A methionine on a short helix of the Bifidobacterium DUF5067 domain-containing protein lay at the heart of this site, where two helices of a 76-residue, three-helix minibinder met it in the starting model. All structures here were computed, and every effect on binding is a prediction that no experiment has checked.

Target sequence: MATQGMYSKAIDDTFGTTNSSTQSSTKGKTQAEGSENTKSADKEGDIDSGNYHIKLVSVTKSGNDYEGKPTAILTYELTNKKNENSNFMDVDIQAFQNGHELDTAIYMDQPEGYDAESSTQAIQPGASKTVTVGYVLEDEISPVSIEASGTLDMSDAKVTGEFSLQ

Starting binder: MSLIEKQVKFLYFEMFKRYIKAAGPNFDQELFDKISEKYKKKIKKSAGDDAIPIFDQIVYIYSQEASRLLKKALKQ

Co-folded model of the target and the binder:
Amino acid sequence: MATQGMYSKAIDDTFGTTNSSTQSSTKGKTQAEGSENTKSADKEGDIDSGNYHIKLVSVTKSGNDYEGKPTAILTYELTNKKNENSNFMDVDIQAFQNGHELDTAIYMDQPEGYDAESSTQAIQPGASKTVTVGYVLEDEISPVSIEASGTLDMSDAKVTGEFSLQ
Amino acid sequence: MSLIEKQVKFLYFEMFKRYIKAAGPNFDQELFDKISEKYKKKIKKSAGDDAIPIFDQIVYIYSQEASRLLKKALKQ
Repeated sequence: MATQGMYSKAIDDTFGTTNSSTQSSTKGKTQAEGSENTKSADKEGDIDSGNYHIKLVSVTKSGNDYEGKPTAILTYELTNKKNENSNFMDVDIQAFQNGHELDTAIYMDQPEGYDAESSTQAIQPGASKTVTVGYVLEDEISPVSIEASGTLDMSDAKVTGEFSLQ
Repeated sequence: MSLIEKQVKFLYFEMFKRYIKAAGPNFDQELFDKISEKYKKKIKKSAGDDAIPIFDQIVYIYSQEASRLLKKALKQ
């Protein structure tokens, strides 16, 4: 029941029909056929074809999630280099530990240094914002690896960083 | 908005980002359903059964915004 309420309304609003959307072209651009796009930048660089600049600042142990599991908070700085307000769906962040992707944390009480709204607030052209995201840790010892990229960027370009929890 | 509502809103939109990165040029209902179930399980596991009504409320409130952002993201 709740699964259907969770996604079907947004799909109906976006696509309009059961099979595909109301159908315009849902692909605004041609897939990059490609050569390799093996570019990675360590902890800071441009993503989404230069529309954003991102700096991965820190990953720091924090409070437990609502079930008592240990967490860490990623802090990053995002600069909107576009001539219009940012679209937070343009930026994709993944966190890994031991090669396994970590789940985003849910807290009962907001830990110090965590701003739950920061990742969904618009940024005006040319402005920067500090964004924080919590992740549920697999263990409290292994480093955390971050990968940031443009959600629709067909290249393999990304900004990565590895952070010690010690 | 409450802390839980802010966090559920974030995860709701994360679901669409993950679909966008995995999908081809046409809407793939089977893939979307797979990703959506994964996110429902993550939220239920993290926030318990009480999170489900919050999800339904977030979907109701933000579905039009999610649609607009999705359309804009696909046009870029």

Each variant was made from, and compared with, the working design, meaning the highest-ranked binder up to that point.

## Variant 1: position 37

The mutation was E to K at position 37, in binder helix 2, where the glutamate had no stable contact with the target. The ranking was essentially unchanged, so the starting design stayed. The lysine found no partner either, which probably explains why reversing the charge mattered so little.

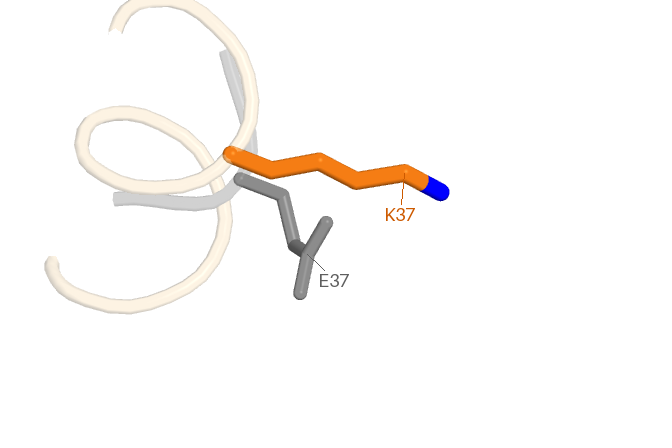
E to K at position 37, with the old binder overlaid on the new pose; old side chains are gray, new ones orange and target residues blue, though none is near enough to appear here. Dashes in these pictures mark polar contacts in a single prediction; only those that persist from model to model count as bonds in the text.

## Variant 2: positions 7 and 43

Q to E at position 7, in helix 1, came with I to V at position 43, in helix 2. Q7 had rested against target I106 and hydrogen-bonded to the backbone of target Y107, while I43 only grazed target M6. This variant ranked far lower. The binder shifted, E7 turned to target Y114 and A116, and V43 made no lasting contact. Glutamate lacks glutamine's side-chain hydrogen-bond donor, a plausible cause, although the two mutations were not separated.

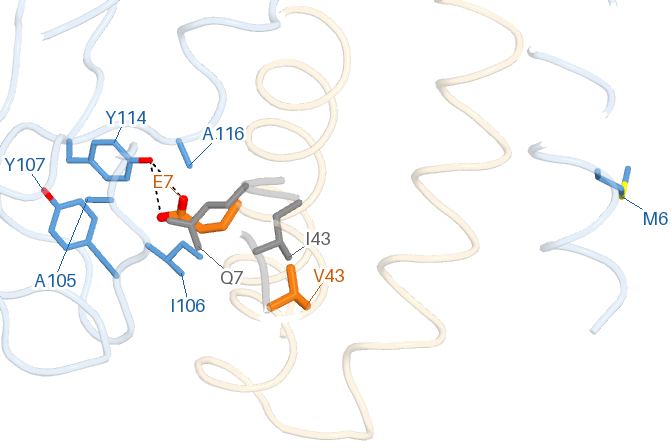
Q to E at position 7 and I to V at position 43, with target M6, I106, Y107, Y114 and A116.

## Variant 3: position 7

Q to V at position 7 changed only that glutamine, the partner of target I106 and Y107. The result ranked far below the working design. In a shifted pose, valine merely brushed those residues and target Q110. Together with the glutamate result, this suggested that the site needed both the reach and the hydrogen bonding of a neutral amide.

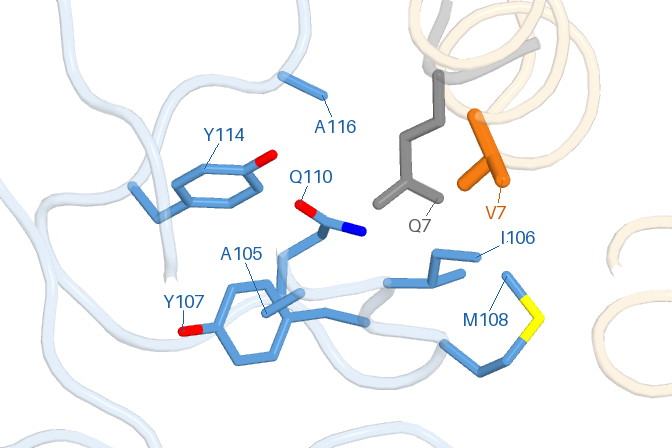
Q to V at position 7, with target I106, Y107, Q110 and their neighbors.

## Variant 4: positions 3 and 32

This variant combined L to A at position 3 with F to Y at position 32. L3, in helix 1, had leaned on target D109 and Q110, and F32, in helix 2, on target Y7 and I11. It ranked lower. A3 kept only a faint touch on target Q110, as did Y32 on target Y7. Either the shorter side chain or a hydroxyl in a nonpolar patch could have loosened the packing.

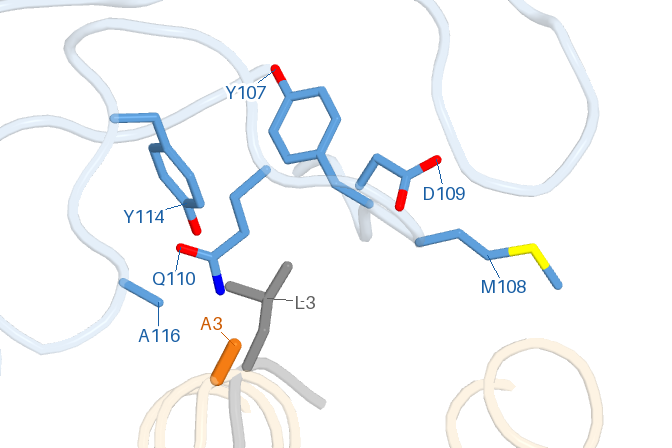
L to A at position 3, with target D109, Q110 and nearby residues.

## Variant 5: positions 40 and 63

K to V at position 40 was paired with S to G at position 63. K40, in helix 2, had hydrogen-bonded to target T3 and touched target M6, while S63, in helix 3, lay against target K9. The variant ranked about level and was not kept. The pose moved and neither new residue held a contact, so the old interactions were apparently dispensable.

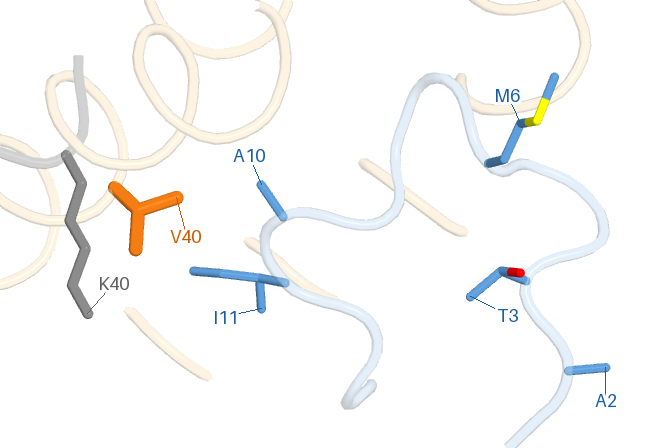
K to V at position 40, with target A2, T3, M6, A10 and I11.

## Variant 6: positions 6 and 74

The mutations were K to A at position 6 and L to K at position 74. K6, in helix 1, had touched target A116 and formed a salt bridge with target E117, while L74, in helix 3, had no regular partner. The pair ranked higher and became the working design.

A6 still sat against both target residues, and K74 just reached target T18. As the pose shifted, the backbone of binder M1 hydrogen-bonded to target E117, and binder Y12 met target M89. Exposed salt bridges often contribute little, and alanine may have let the helix settle better, but neither mutation was tried alone.

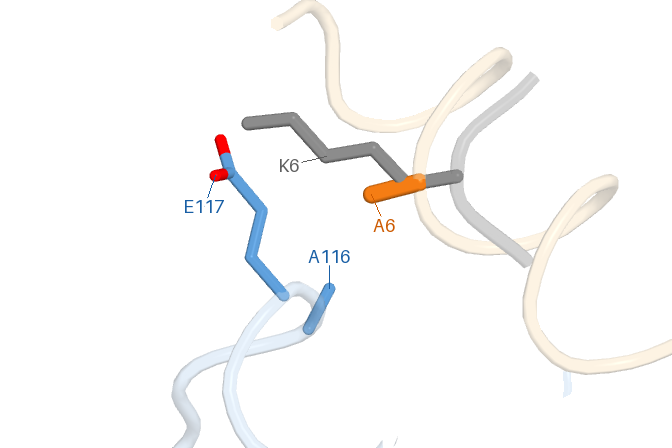
K to A at position 6, with target A116 and E117.

## Variant 7: position 65

E to L at position 65 replaced a helix 3 glutamate that lay against target N87 and M89, with a backbone hydrogen bond to N87. Leucine ranked higher and was carried forward. It contacted the same two residues, though the pose shifted and binder K9 and Q76 lost hydrogen bonds. A nonpolar side chain probably suited the methionine better, covering it without the cost of stripping water from a charge.

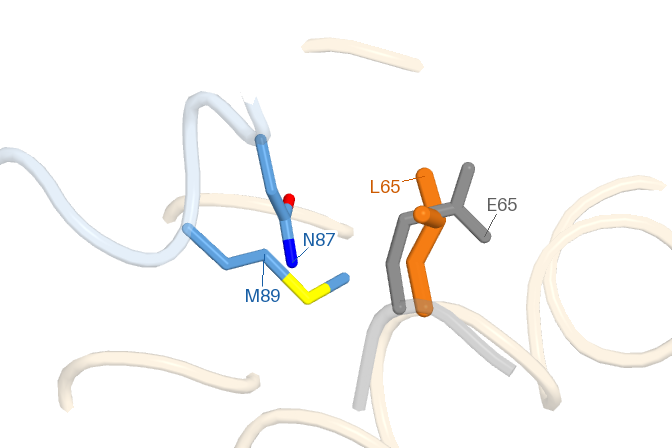
E to L at position 65, with target N87 and M89.

## Variant 8: positions 56 and 75

Helix 3 received D to F at position 56 and K to A at position 75. D56 had scarcely reached target Y7, and K75 had no stable contact. This combination ranked higher, and both mutations joined the working design.

F56 spread across target A2, T3, Q4 and Y7, while A75 stayed unengaged. In the adjusted pose, binder F16 and Y19 also met target F15. The broad face of the new ring was the likelier contributor, although alanine could have helped by favoring the helix.

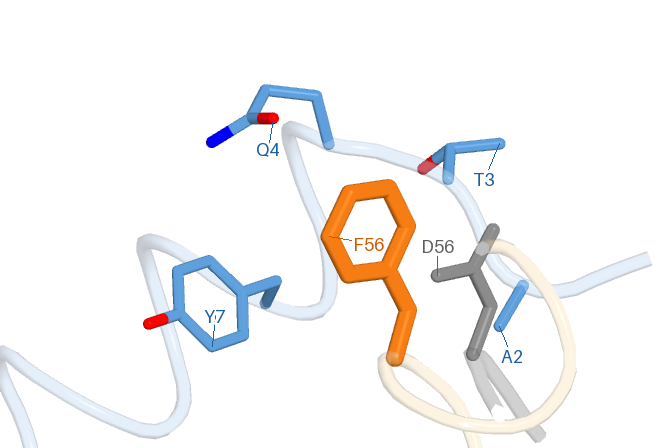
D to F at position 56, with target A2, T3, Q4 and Y7.

## Variant 9: positions 6 and 73

A to L at position 6 came with A to S at position 73. A6 had adjoined target A116 and E117, and A73, in helix 3, target L152. The variant ranked much lower. L6 kept its neighbors, but the binder moved, its M1 left target E117, and S73 lost target L152. Since alanine also featured in the improvement over lysine, position 6 may have favored a small residue, though the polar serine could equally have been responsible.

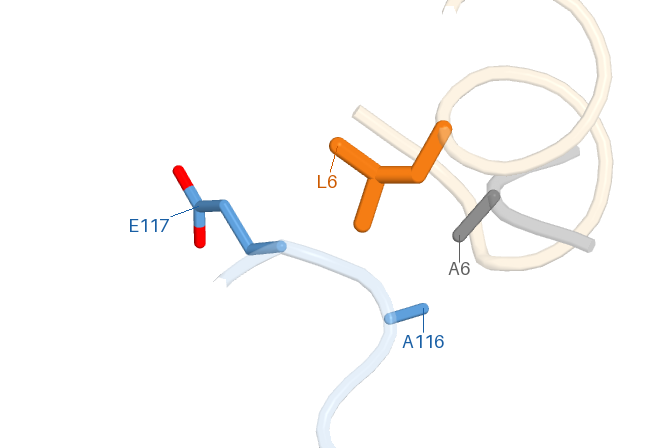
A to L at position 6, with target A116 and E117.

## Variant 10: positions 17 and 72

Two lysines changed, K to A at position 17 and K to L at position 72. K17, in helix 1, had lain along target M89 and T151 and hydrogen-bonded to the backbone of target V91. K72, in helix 3, had formed salt bridges with target D48 and D90 and touched target L152. Without them the design ranked far lower. A17 retained only target T151, and L72 held nothing. Lysine's greasy stem and charged tip seemed well matched to this mixed nonpolar and acidic surface.

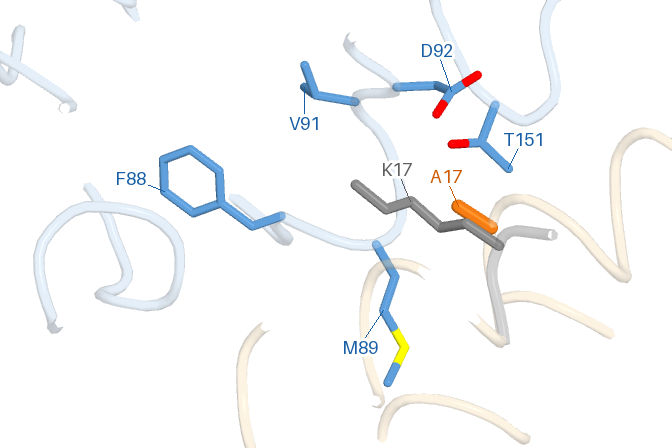
K to A at position 17, with target F88, M89, V91, D92 and T151.

## Variant 11: positions 16 and 27

F to V at position 16 accompanied F to P at position 27. F16, in helix 1, had spanned target T14, F15 and M89, and F27, in the following loop, had touched target F15 and T17. A lower ranking followed. V16 kept just target M89, and P27 just target F15. The smaller side chains presumably could not cover what the rings had.

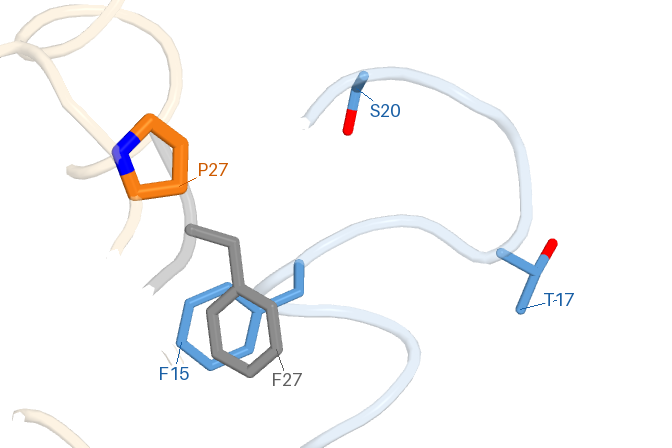
F to P at position 27, with target F15, T17 and S20.

## Variant 12: positions 46 and 67

Here the mutations were S to V at position 46 and S to N at position 67. S46, in helix 2, had nestled against target Y66 and I106, while S67, in helix 3, skimmed target D13 and T14. The variant ranked far lower. V46 kept both partners and N67 had none, but the pose shifted and binder F10, Y12 and F16 lost contacts. Valine's branched bulk may have displaced the binder, though the local contacts did not settle the cause.

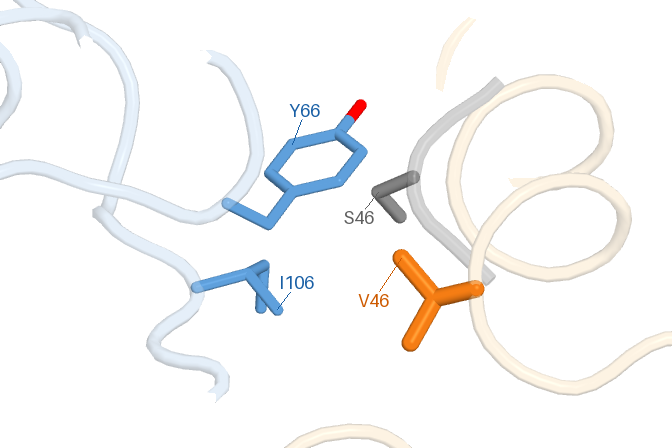
S to V at position 46, with target Y66 and I106.

## Variant 13: positions 10 and 55

F to H at position 10 was combined with F to L at position 55. F10, in helix 1, had sat among target T104, S119, T120 and V133, and F55, in helix 3, against target Y7. These changes ranked far beneath the working design. In a shifted pose, H10 hydrogen-bonded to target S119 and touched V133 but lost both threonines, while L55 still reached target Y7. The new hydrogen bond apparently did not make up for the lost phenyl packing.

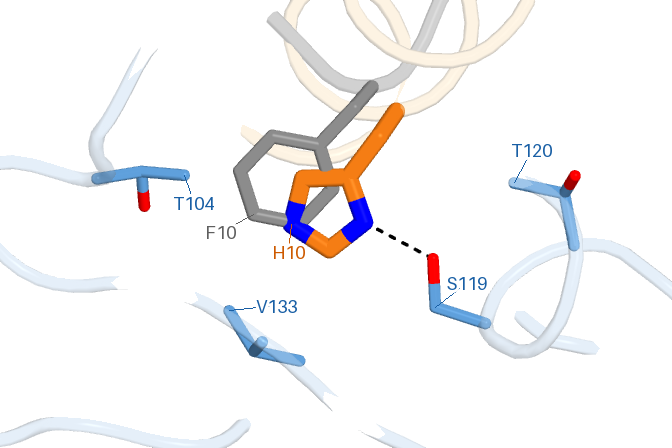
F to H at position 10, with target T104, S119, T120 and V133.

## Variant 14: positions 60 and 70

Y to F at position 60 and L to G at position 70 altered helix 3 residues that had contacted target M6 and F15, respectively. The design ranked much lower. Both contacts disappeared and the pose moved. Glycine removes packing surface and tends to destabilize helices, making it a natural suspect, but the missing tyrosine hydroxyl may also have counted.

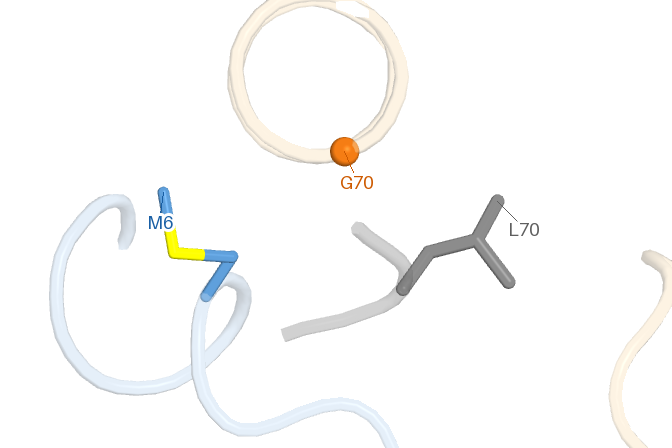
L to G at position 70, with target M6 and the old binder overlaid on the new pose.

## Variant 15: positions 28 and 65

D to N at position 28 came with L to K at position 65. D28, in a loop, had no stable target partner, whereas L65 covered target N87 and M89. This pair ranked far lower. N28 remained unengaged, and K65 hardly reached either residue, losing the backbone hydrogen bond. With leucine already ahead of glutamate, the likely lesson was that this spot disfavored either charge.

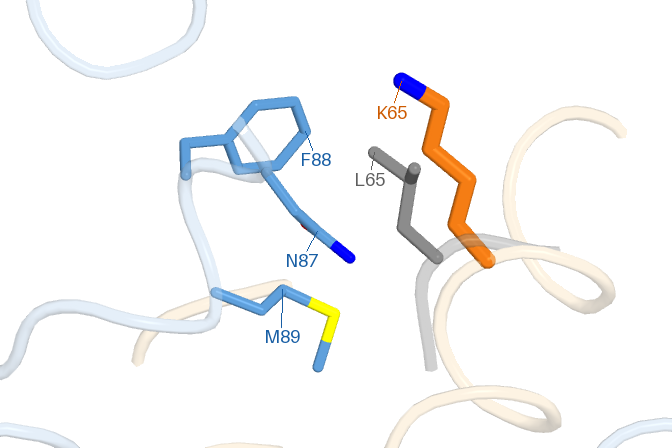
L to K at position 65, with target N87, F88 and M89.

## Variant 16: positions 27 and 45

F to M at position 27 was paired with K to L at position 45. F27 had rested on target F15 and T17, while K45, in helix 2, lay against target Y66 and formed a salt bridge with target E67. The ranking came out far lower. The binder shifted, M27 held no contact, and L45 only grazed target Y66. Losing the ring, the charge pair or both could explain it.

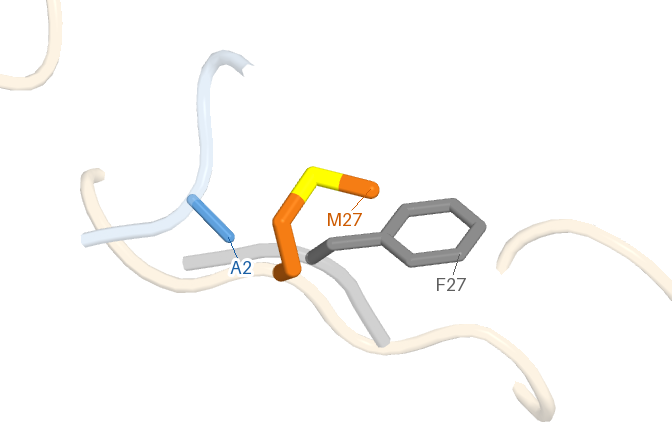
F to M at position 27, with target A2 and the old binder overlaid on the new pose.

## Variant 17: positions 19 and 32

The mutations were Y to N at position 19 and F to I at position 32. Y19, in helix 1, had touched target F15, and F32 both target I11 and F15. The variant ranked far lower. It could not be placed reliably on the target, so its contacts were unknown. Removing two rings around target F15 may have undermined the interface or the binder's own fold.

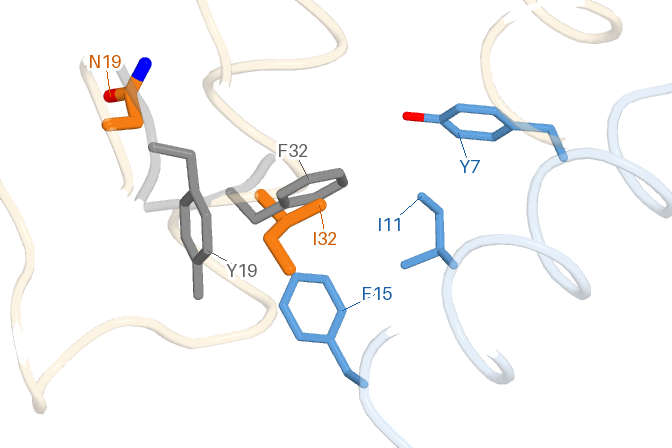
F to I at position 32 and Y to N at position 19, overlaid on the earlier design's pose, with target Y7, I11 and F15.

## What the predictions favored

The best design was variant 8, which ranked far higher than the start and had a confidently modeled interface. It carried K to A at position 6, D to F at 56, E to L at 65, L to K at 74 and K to A at 75.

Final binder: MSLIEAQVKFLYFEMFKRYIKAAGPNFDQELFDKISEKYKKKIKKSAGDDAIPIFFQIVYIYSQLASRLLKKAKAQ

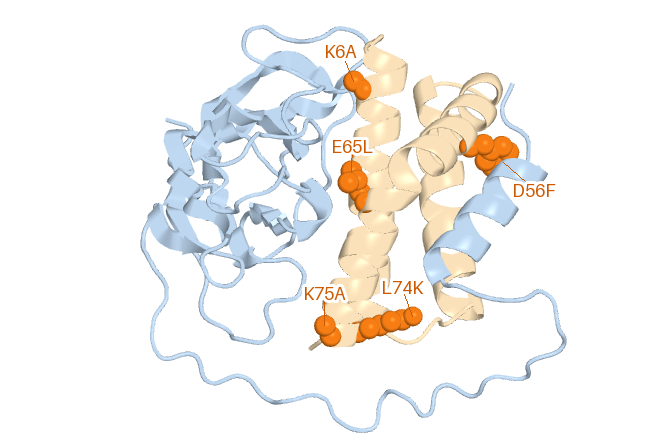
The whole final complex, with the target pale blue, the binder pale orange and side chains that differ from the start as orange spheres.

The clearest predicted preferences, each backed by a single mutation, were glutamine at binder position 7 for the backbone of target Y107, and leucine at 65 against target M89.

Paired mutations gave less certain support for the rest. The predictions favored aromatic rings at binder position 10 by target V133, at 56 by target Y7, and at 16, 19, 27 and 32 around target F15. They also favored lysines at 17, 45 and 72, facing target backbone or acidic groups, leucines at 3 and 70, and small residues at 6, 46 and 73. They argued against a charge at 65, glutamate or valine at 7, crowding the small positions, and trading those rings or lysines for side chains that could not keep their contacts.